The target is a DUF3992 domain-containing protein from Bacillaceae.

Target sequence: MVRCWCEENGDMFYSDDFCGNFTIDCGEEPESVWESELVVTGTVSVYYAKGCSDGLLVTILLDGNLQQSFIVPLAIESAYGNTRSFTVREFNEIQITCIGEGEQSCAGTYCINAHYFRNQES

Starting nanobody, numbered sequentially along its chain: QVQLVESGGGLVQAGGSLRLSCAASGFTVSSRNMYWYRQAPGKEREWVAAIISKTGVTEYADSVKGRFTISRDNAKNTVYLQMNSLKPEDTAVYYCYVKVDEEYWGQGTQVTVSA

A model of the two together, with the target as the first chain:
Amino acid sequence: MVRCWCEENGDMFYSDDFCGNFTIDCGEEPESVWESELVVTGTVSVYYAKGCSDGLLVTILLDGNLQQSFIVPLAIESAYGNTRSFTVREFNEIQITCIGEGEQSCAGTYCINAHYFRNQES
Amino acid sequence: QVQLVESGGGLVQAGGSLRLSCAASGFTVSSRNMYWYRQAPGKEREWVAAIISKTGVTEYADSVKGRFTISRDNAKNTVYLQMNSLKPEDTAVYYCYVKVDEEYWGQGTQVTVSA
Repeated sequence: MVRCWCEENGDMFYSDDFCGNFTIDCGEEPESVWESELVVTGTVSVYYAKGCSDGLLVTILLDGNLQQSFIVPLAIESAYGNTRSFTVREFNEIQITCIGEGEQSCAGTYCINAHYFRNQES
Repeated sequence: QVQLVESGGGLVQAGGSLRLSCAASGFTVSSRNMYWYRQAPGKEREWVAAIISKTGVTEYADSVKGRFTISRDNAKNTVYLQMNSLKPEDTAVYYCYVKVDEEYWGQGTQVTVSA
């Protein structure tokens, strides 16, 4: 993986990729699929493979505060899932909610291309 | 014991407004995602609106976006659905829904929108 170095005051720039699979029951409380002690800038992509027809709600948070949310709709006419992506300036948590009822589950994949500087104590 | 009781339905002319209430007991409405669903005669039940537990994020089905608003009053442990600019297509039984280990539905409240 190629990293781009941007020196400012001696800080080192980092890029990391995080991906995971999820299965979340319909109608359940939001599940935190990714958390970090570091605050990152990055692009969050969520692929909704199969599940409840009402949609998959992605909630991107910074210390519990909403930064961005979006719906990934279920693909009706295709055997392929849907992906939605958002670039967010500051976040450290991603929650996913499967909007729906019944005993089904939402399944899919998330990926994060995350960027941050390694802090130097001031 | 978890219970949900809807109220506020009725007959209204097209273009009118109604406010539905869902009184909850057995849990705190701010601690759970709360949902409104509806079912028209001969159709499958469909999602209408959601309010996410602690964040309060709201989302709506495309068919009601801009016309309906979900909200909650934590002091009364109640969830509301404000329905504006009603259309005959909105005619349905409206249900409040929560999942607390198990699924819980209210009894439903009839909304009828005449042309």

All structures and effects described here are a model's predictions, plausible but untested by experiment.

The first variant changes binder arginine 32 to lysine in CDR1 and tyrosine 97 to leucine in CDR3. Arg32 rests against target Glu29, and Tyr97 against target Glu101. The predicted effect is strongly negative, and the nanobody has no reliable placement. Leucine may be a poor substitute for the broad ring, though either edit could be responsible. The starting sequence remains the working design.

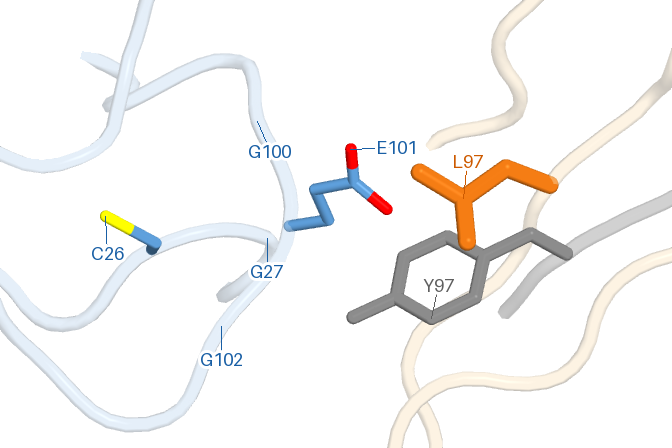
Tyrosine 97 to leucine, with the old side chain gray, the new one orange, and target residues including Gly100, Glu101 and Gly102 blue. Here and below, any dashes link polar atoms that lie close in one sampled model; the text counts only contacts that most of the models share.

Next come serine 31 to aspartate in CDR1 and glutamate 59 to leucine in CDR2. Ser31 only grazes target Glu29, while Glu59 lies against target Leu57 and Ile71. Here too the predicted effect is strongly negative, with no dependable pose. Leucine looks compatible with those hydrophobic neighbours, so repulsion between Asp31 and target Glu29 is one possible cause.

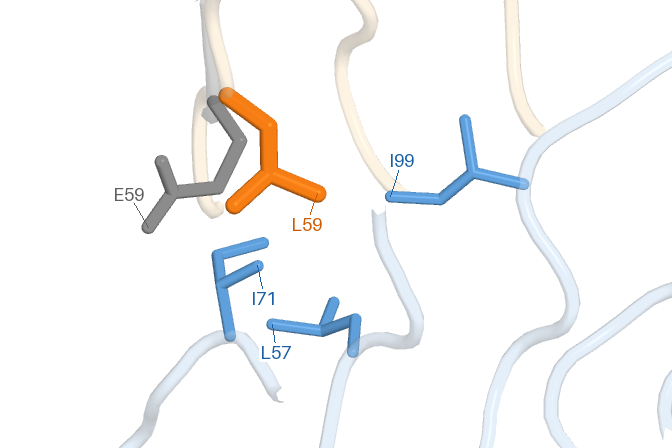
Glutamate 59 to leucine, beside target Leu57, Ile71 and Ile99.

Glutamate 59 to tyrosine, beside the same hydrophobic residues, is paired with lysine 99 to asparagine in CDR3. Lys99 hydrogen-bonds to the target's Cys26 backbone, lies along its Gly27 and Glu28, and forms a salt bridge with that glutamate. The pair has a large negative predicted effect and yields no trustworthy complex. Short, neutral asparagine probably cannot replace lysine's reach or charge.

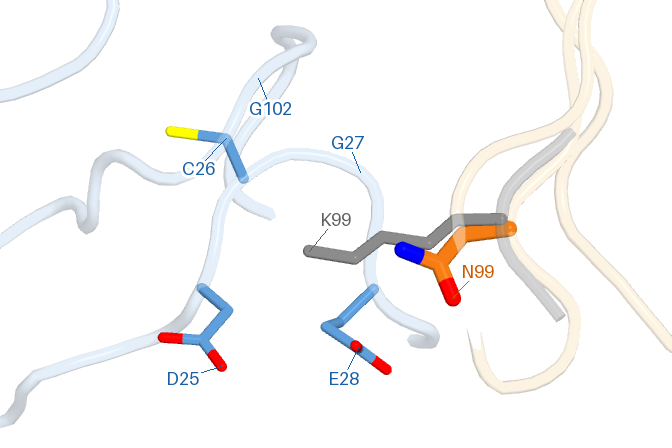
Lysine 99 to asparagine, overlaid on the working design's pose near target Cys26, Gly27 and Glu28.

Serine 53 to glycine in CDR2 and tyrosine 97 to proline replace a hydrogen-bond partner of target Glu29 and the ring against target Glu101. The prediction is sharply negative, leaving the new contacts unknown. Both edits alter backbone preferences, and proline could distort the base of CDR3.

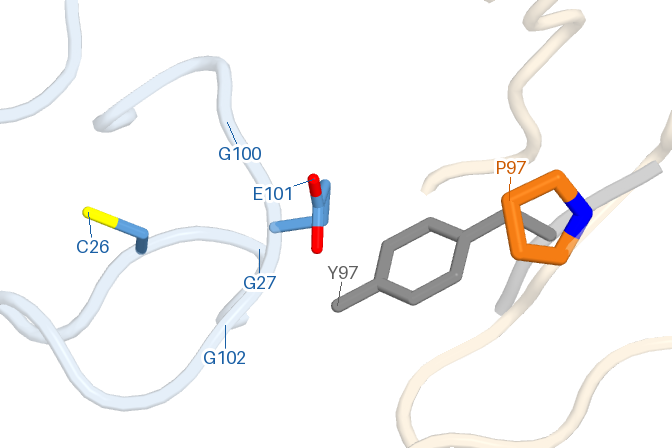
Tyrosine 97 to proline, superimposed on the working design's pose by target Gly100, Glu101 and Gly102.

Another variant combines tyrosine 97 to arginine with lysine 99 to arginine, at the contacts with target Glu101 and the target's Cys26 to Glu28 loop. Its predicted effect is heavily negative, and no convincing arrangement emerges. Positive charge alone seems insufficient on this acidic surface, where side-chain shape probably matters too.

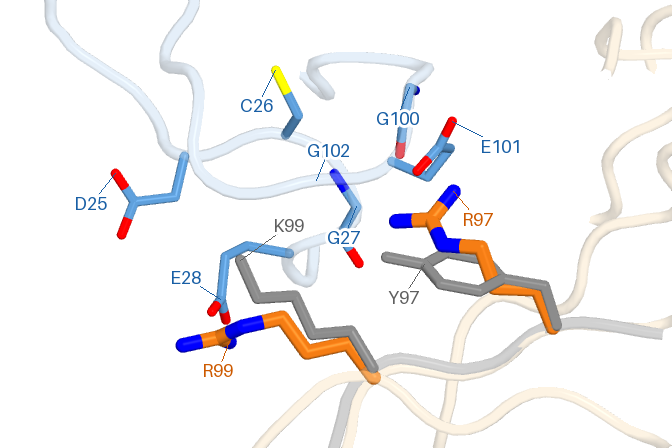
Tyrosine 97 and lysine 99 each to arginine, overlaid on the working design's pose near target Glu28 and Glu101.

Asparagine 33 to isoleucine in CDR1 accompanies lysine 99 to isoleucine. Asn33 hydrogen-bonds to the backbone of target Glu28 and, through its own backbone, to target Glu29, on the loop that Lys99 also holds. The predicted effect is large and negative, with the pose unresolved. Isoleucine side chains cannot hydrogen-bond, so the loop's polar groups may be left without partners.

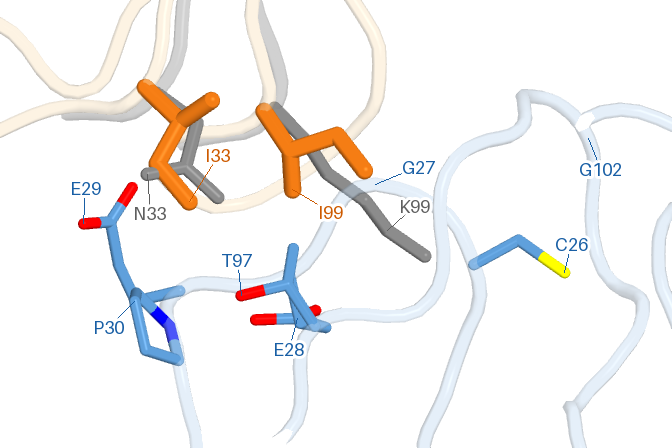
Asparagine 33 and lysine 99 each to isoleucine, set on the working design's pose along target Cys26 to Pro30.

Serine 31 to histidine, at the fringe near target Glu29, comes with lysine 99 to methionine, at the salt bridge to target Glu28. Together they give a strongly negative prediction and no reliable contacts. Methionine approximates lysine's shape without its charged tip, which suggests that the tip matters, although histidine may contribute.

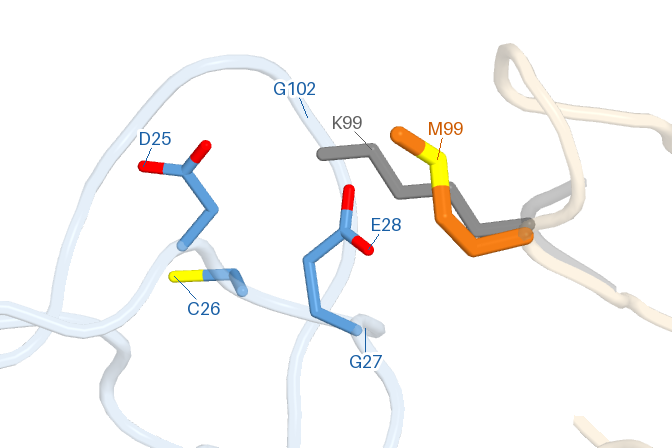
Lysine 99 to methionine, overlaid on the working design's pose beside target Cys26, Gly27 and Glu28.

Asparagine 33 to aspartate and tyrosine 97 to serine alter the partners of the target's Glu28 backbone and its Glu101, respectively. The predicted effect is again strongly negative, and the binder's position is uncertain. Aspartate brings negative charge toward target Glu28 and Glu29, while serine offers little packing surface, so both could be costly.

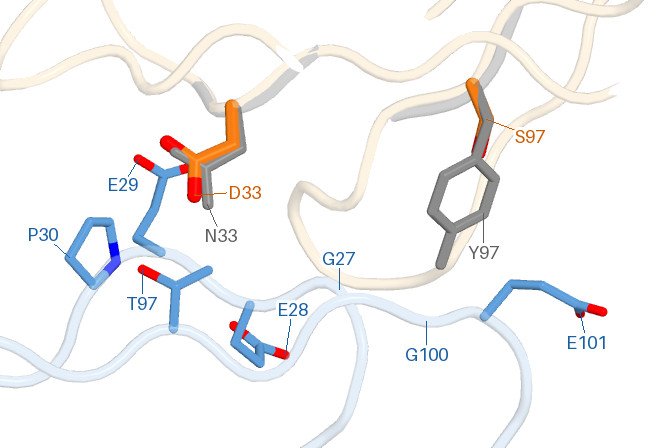
Asparagine 33 to aspartate and tyrosine 97 to serine, placed on the working design's pose near target Glu28, Glu29 and Glu101.

Arginine 32 to leucine is tried with isoleucine 52 to leucine in CDR2. Arg32 leans on target Glu29, and Ile52 nestles among target Pro30, Leu57 and Thr97. The predicted effect is negative. Leu52 keeps the same neighbours, but Leu32 hardly reaches Glu29, and binder Asn33 stops packing against it. Leucine probably suits that acidic residue less well than a basic side chain does.

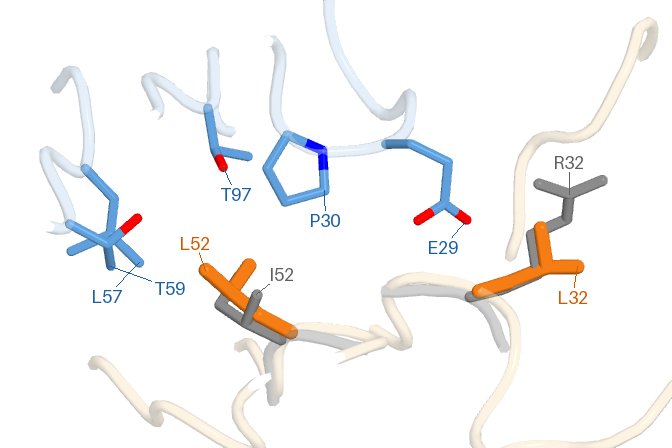
Arginine 32 to leucine and isoleucine 52 to leucine, with target Glu29, Pro30, Leu57 and Thr97.

Tyrosine 35 to methionine in CDR1 and tyrosine 97 to phenylalanine change the rings that meet target Ile99 and Glu101, respectively. A large negative effect is predicted, without a credible pose. Phenylalanine removes only a hydroxyl, whereas methionine gives up a whole ring, but their contributions cannot be separated.

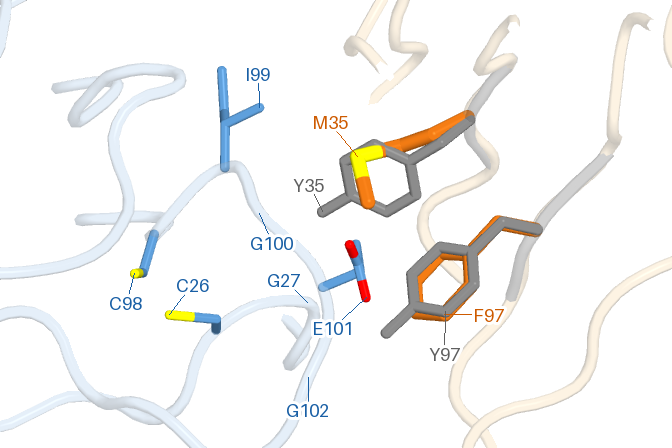
Tyrosine 35 to methionine and tyrosine 97 to phenylalanine, overlaid on the working design's pose by target Ile99 and Glu101.

Tyrosine 97 to phenylalanine, against target Glu101, returns with glutamate 59 to tryptophan, against target Leu57 and Ile71. The predicted effect is strongly negative, and the interface cannot be defined. Tryptophan may be too bulky, but the poor showing of both phenylalanine variants also hints at a role for the Tyr97 hydroxyl.

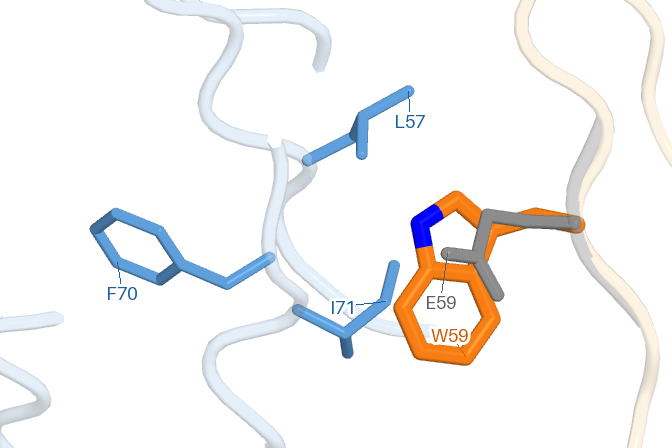
Glutamate 59 to tryptophan, superimposed on the working design's pose near target Leu57, Phe70 and Ile71.

Serine 31 to glutamate and tyrosine 97 to arginine revisit the glancing contact with target Glu29 and the packing against target Glu101. This time the prediction is negative, though a pose survives. Glu31 only brushes Glu29, while Arg97 keeps the packing and hydrogen-bonds to the backbone of target Gly100. Binder Glu103 now presses against the like-charged Glu101, binder Tyr37 loses its packing and hydrogen bond there, and binder Arg32 slips off Glu29. These shifts plausibly outweigh the new bond.

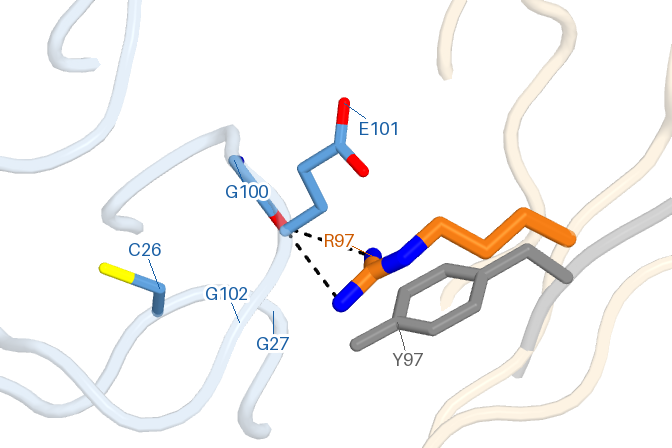
Tyrosine 97 to arginine, with target Gly100, Glu101 and Gly102.

Isoleucine 52 to leucine, among target Pro30, Leu57 and Thr97, is now joined by lysine 99 to tryptophan, along target Cys26 to Glu28. The predicted effect is severely negative, with no settled placement. Since Leu52 kept its contacts in an earlier variant, suspicion falls on the bulky, uncharged tryptophan.

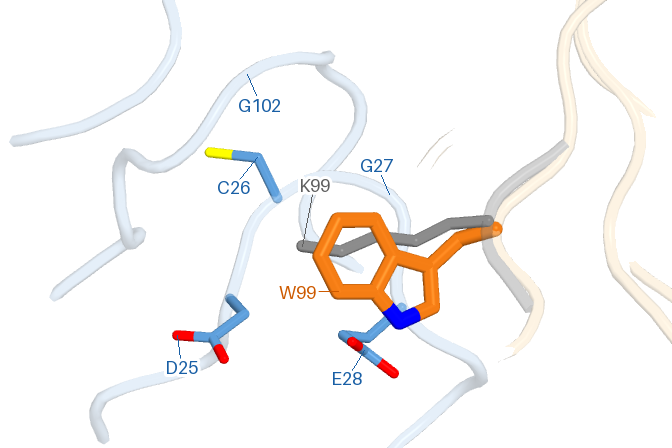
Lysine 99 to tryptophan, overlaid on the working design's pose beside target Cys26, Gly27 and Glu28.

Serine 31 to tyrosine and isoleucine 52 to aspartate change the light touch on target Glu29 and the packing against target Pro30, Leu57 and Thr97. Their predicted effect is strongly negative, and no contacts can be trusted. Burying a carboxylate against that largely nonpolar patch is a likely penalty.

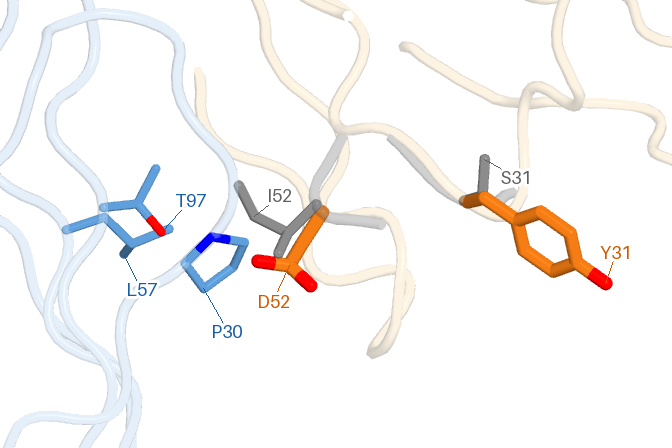
Serine 31 to tyrosine and isoleucine 52 to aspartate, set on the working design's pose with target Pro30, Leu57 and Thr97.

Still on the starting sequence, serine 31 to asparagine is combined with arginine 32 to lysine. Ser31 skims target Glu29, and Arg32 lies against it. The predicted effect is positive, and both edits enter the working design. Asn31 remains peripheral, while Lys32 keeps the packing and adds a salt bridge to Glu29. That bridge may more than repay the loss of binder Asn33's packing and binder Ser53's hydrogen bond to the same glutamate. In hindsight, Leu97 looks the likelier problem in the first variant, which also carried Lys32.

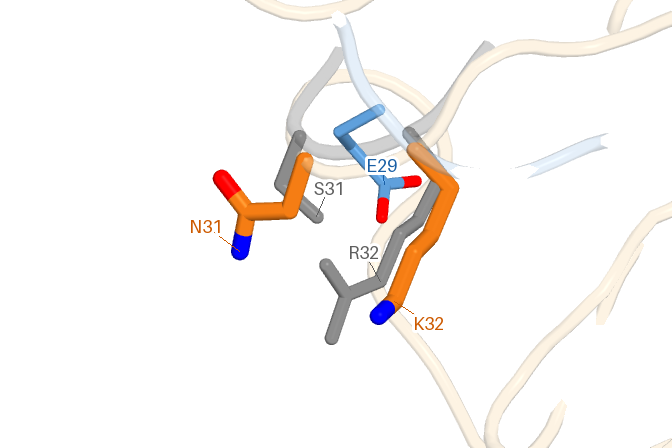
Serine 31 to asparagine and arginine 32 to lysine, beside target Glu29.

On this new background, CDR3 receives aspartate 101 to glycine and glutamate 103 to glycine. Binder Asp101 has no consistent target contact. Binder Glu103 touches target Gly102 and hydrogen-bonds to its backbone, but sits near the target's own Glu101 and Glu103. A positive effect is predicted, and the working design takes both edits. Binder Gly101 lightly touches target Glu28, and both glycines graze target Glu103. Binder Tyr35 and Tyr97 gain hydrogen bonds to the target backbone at Gly27 and Gly102, respectively. Removing the acidic side chains probably eases repulsion and lets the tyrosines settle in, though neither edit is tested alone.

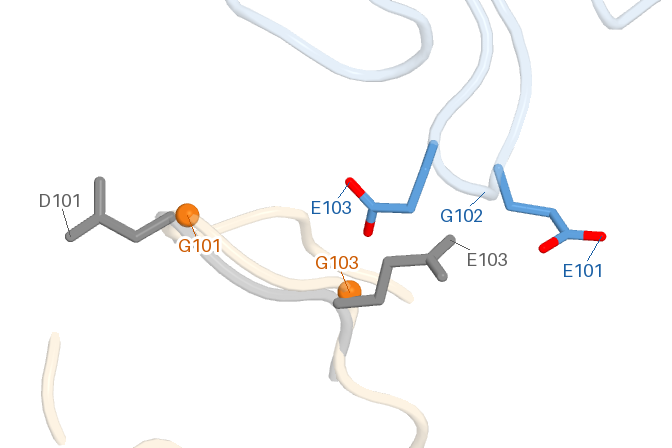
Binder aspartate 101 and glutamate 103 each to glycine, with target Glu101, Gly102 and Glu103.

The best design overall carries Asn31, Lys32, Gly101 and Gly103. Relative to the start, the predicted effect is strongly positive, although confidence in the modelled interface is only moderate.

Final sequence: QVQLVESGGGLVQAGGSLRLSCAASGFTVSNKNMYWYRQAPGKEREWVAAIISKTGVTEYADSVKGRFTISRDNAKNTVYLQMNSLKPEDTAVYYCYVKVGEGYWGQGTQVTVSA

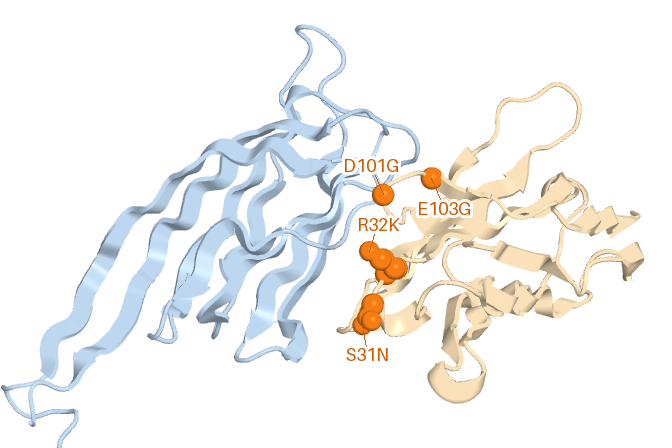
The final complex, with the target pale blue, the binder pale orange, and side chains that differ from the start as orange spheres.

The predictions favor a binder that meets the target's acidic loops with well-placed lysines and hydrogen bonds to the backbone. Binder Lys32 pairs with target Glu29, and neutral, polar Asn33 bonds to target Glu28 and Glu29. Binder Lys99 spans the target backbone at Cys26 and Gly102, and its salt bridge in the final complex is to target Glu103.

Aromatic residues complete the hold on these loops. Binder Tyr35, Tyr37 and Tyr97 combine packing with hydrogen bonds to the target backbone, while framework Trp47 and Trp105 cover target Ile99 and Glu101. Nonpolar side chains appear to suit binder Ile52, against target Pro30, Leu57 and Thr97, and binder Val57, against target Leu66. At binder positions 101 and 103, the predictions prefer glycines to acids.

The changes to avoid appear to be adding negative charge near the target's glutamates, putting a charge at binder position 52, and replacing Tyr97 or Lys99. No variant with a more hydrophobic residue in place of binder Glu59 helps either. Because every edit is made alongside another, these preferences for individual positions remain inferences.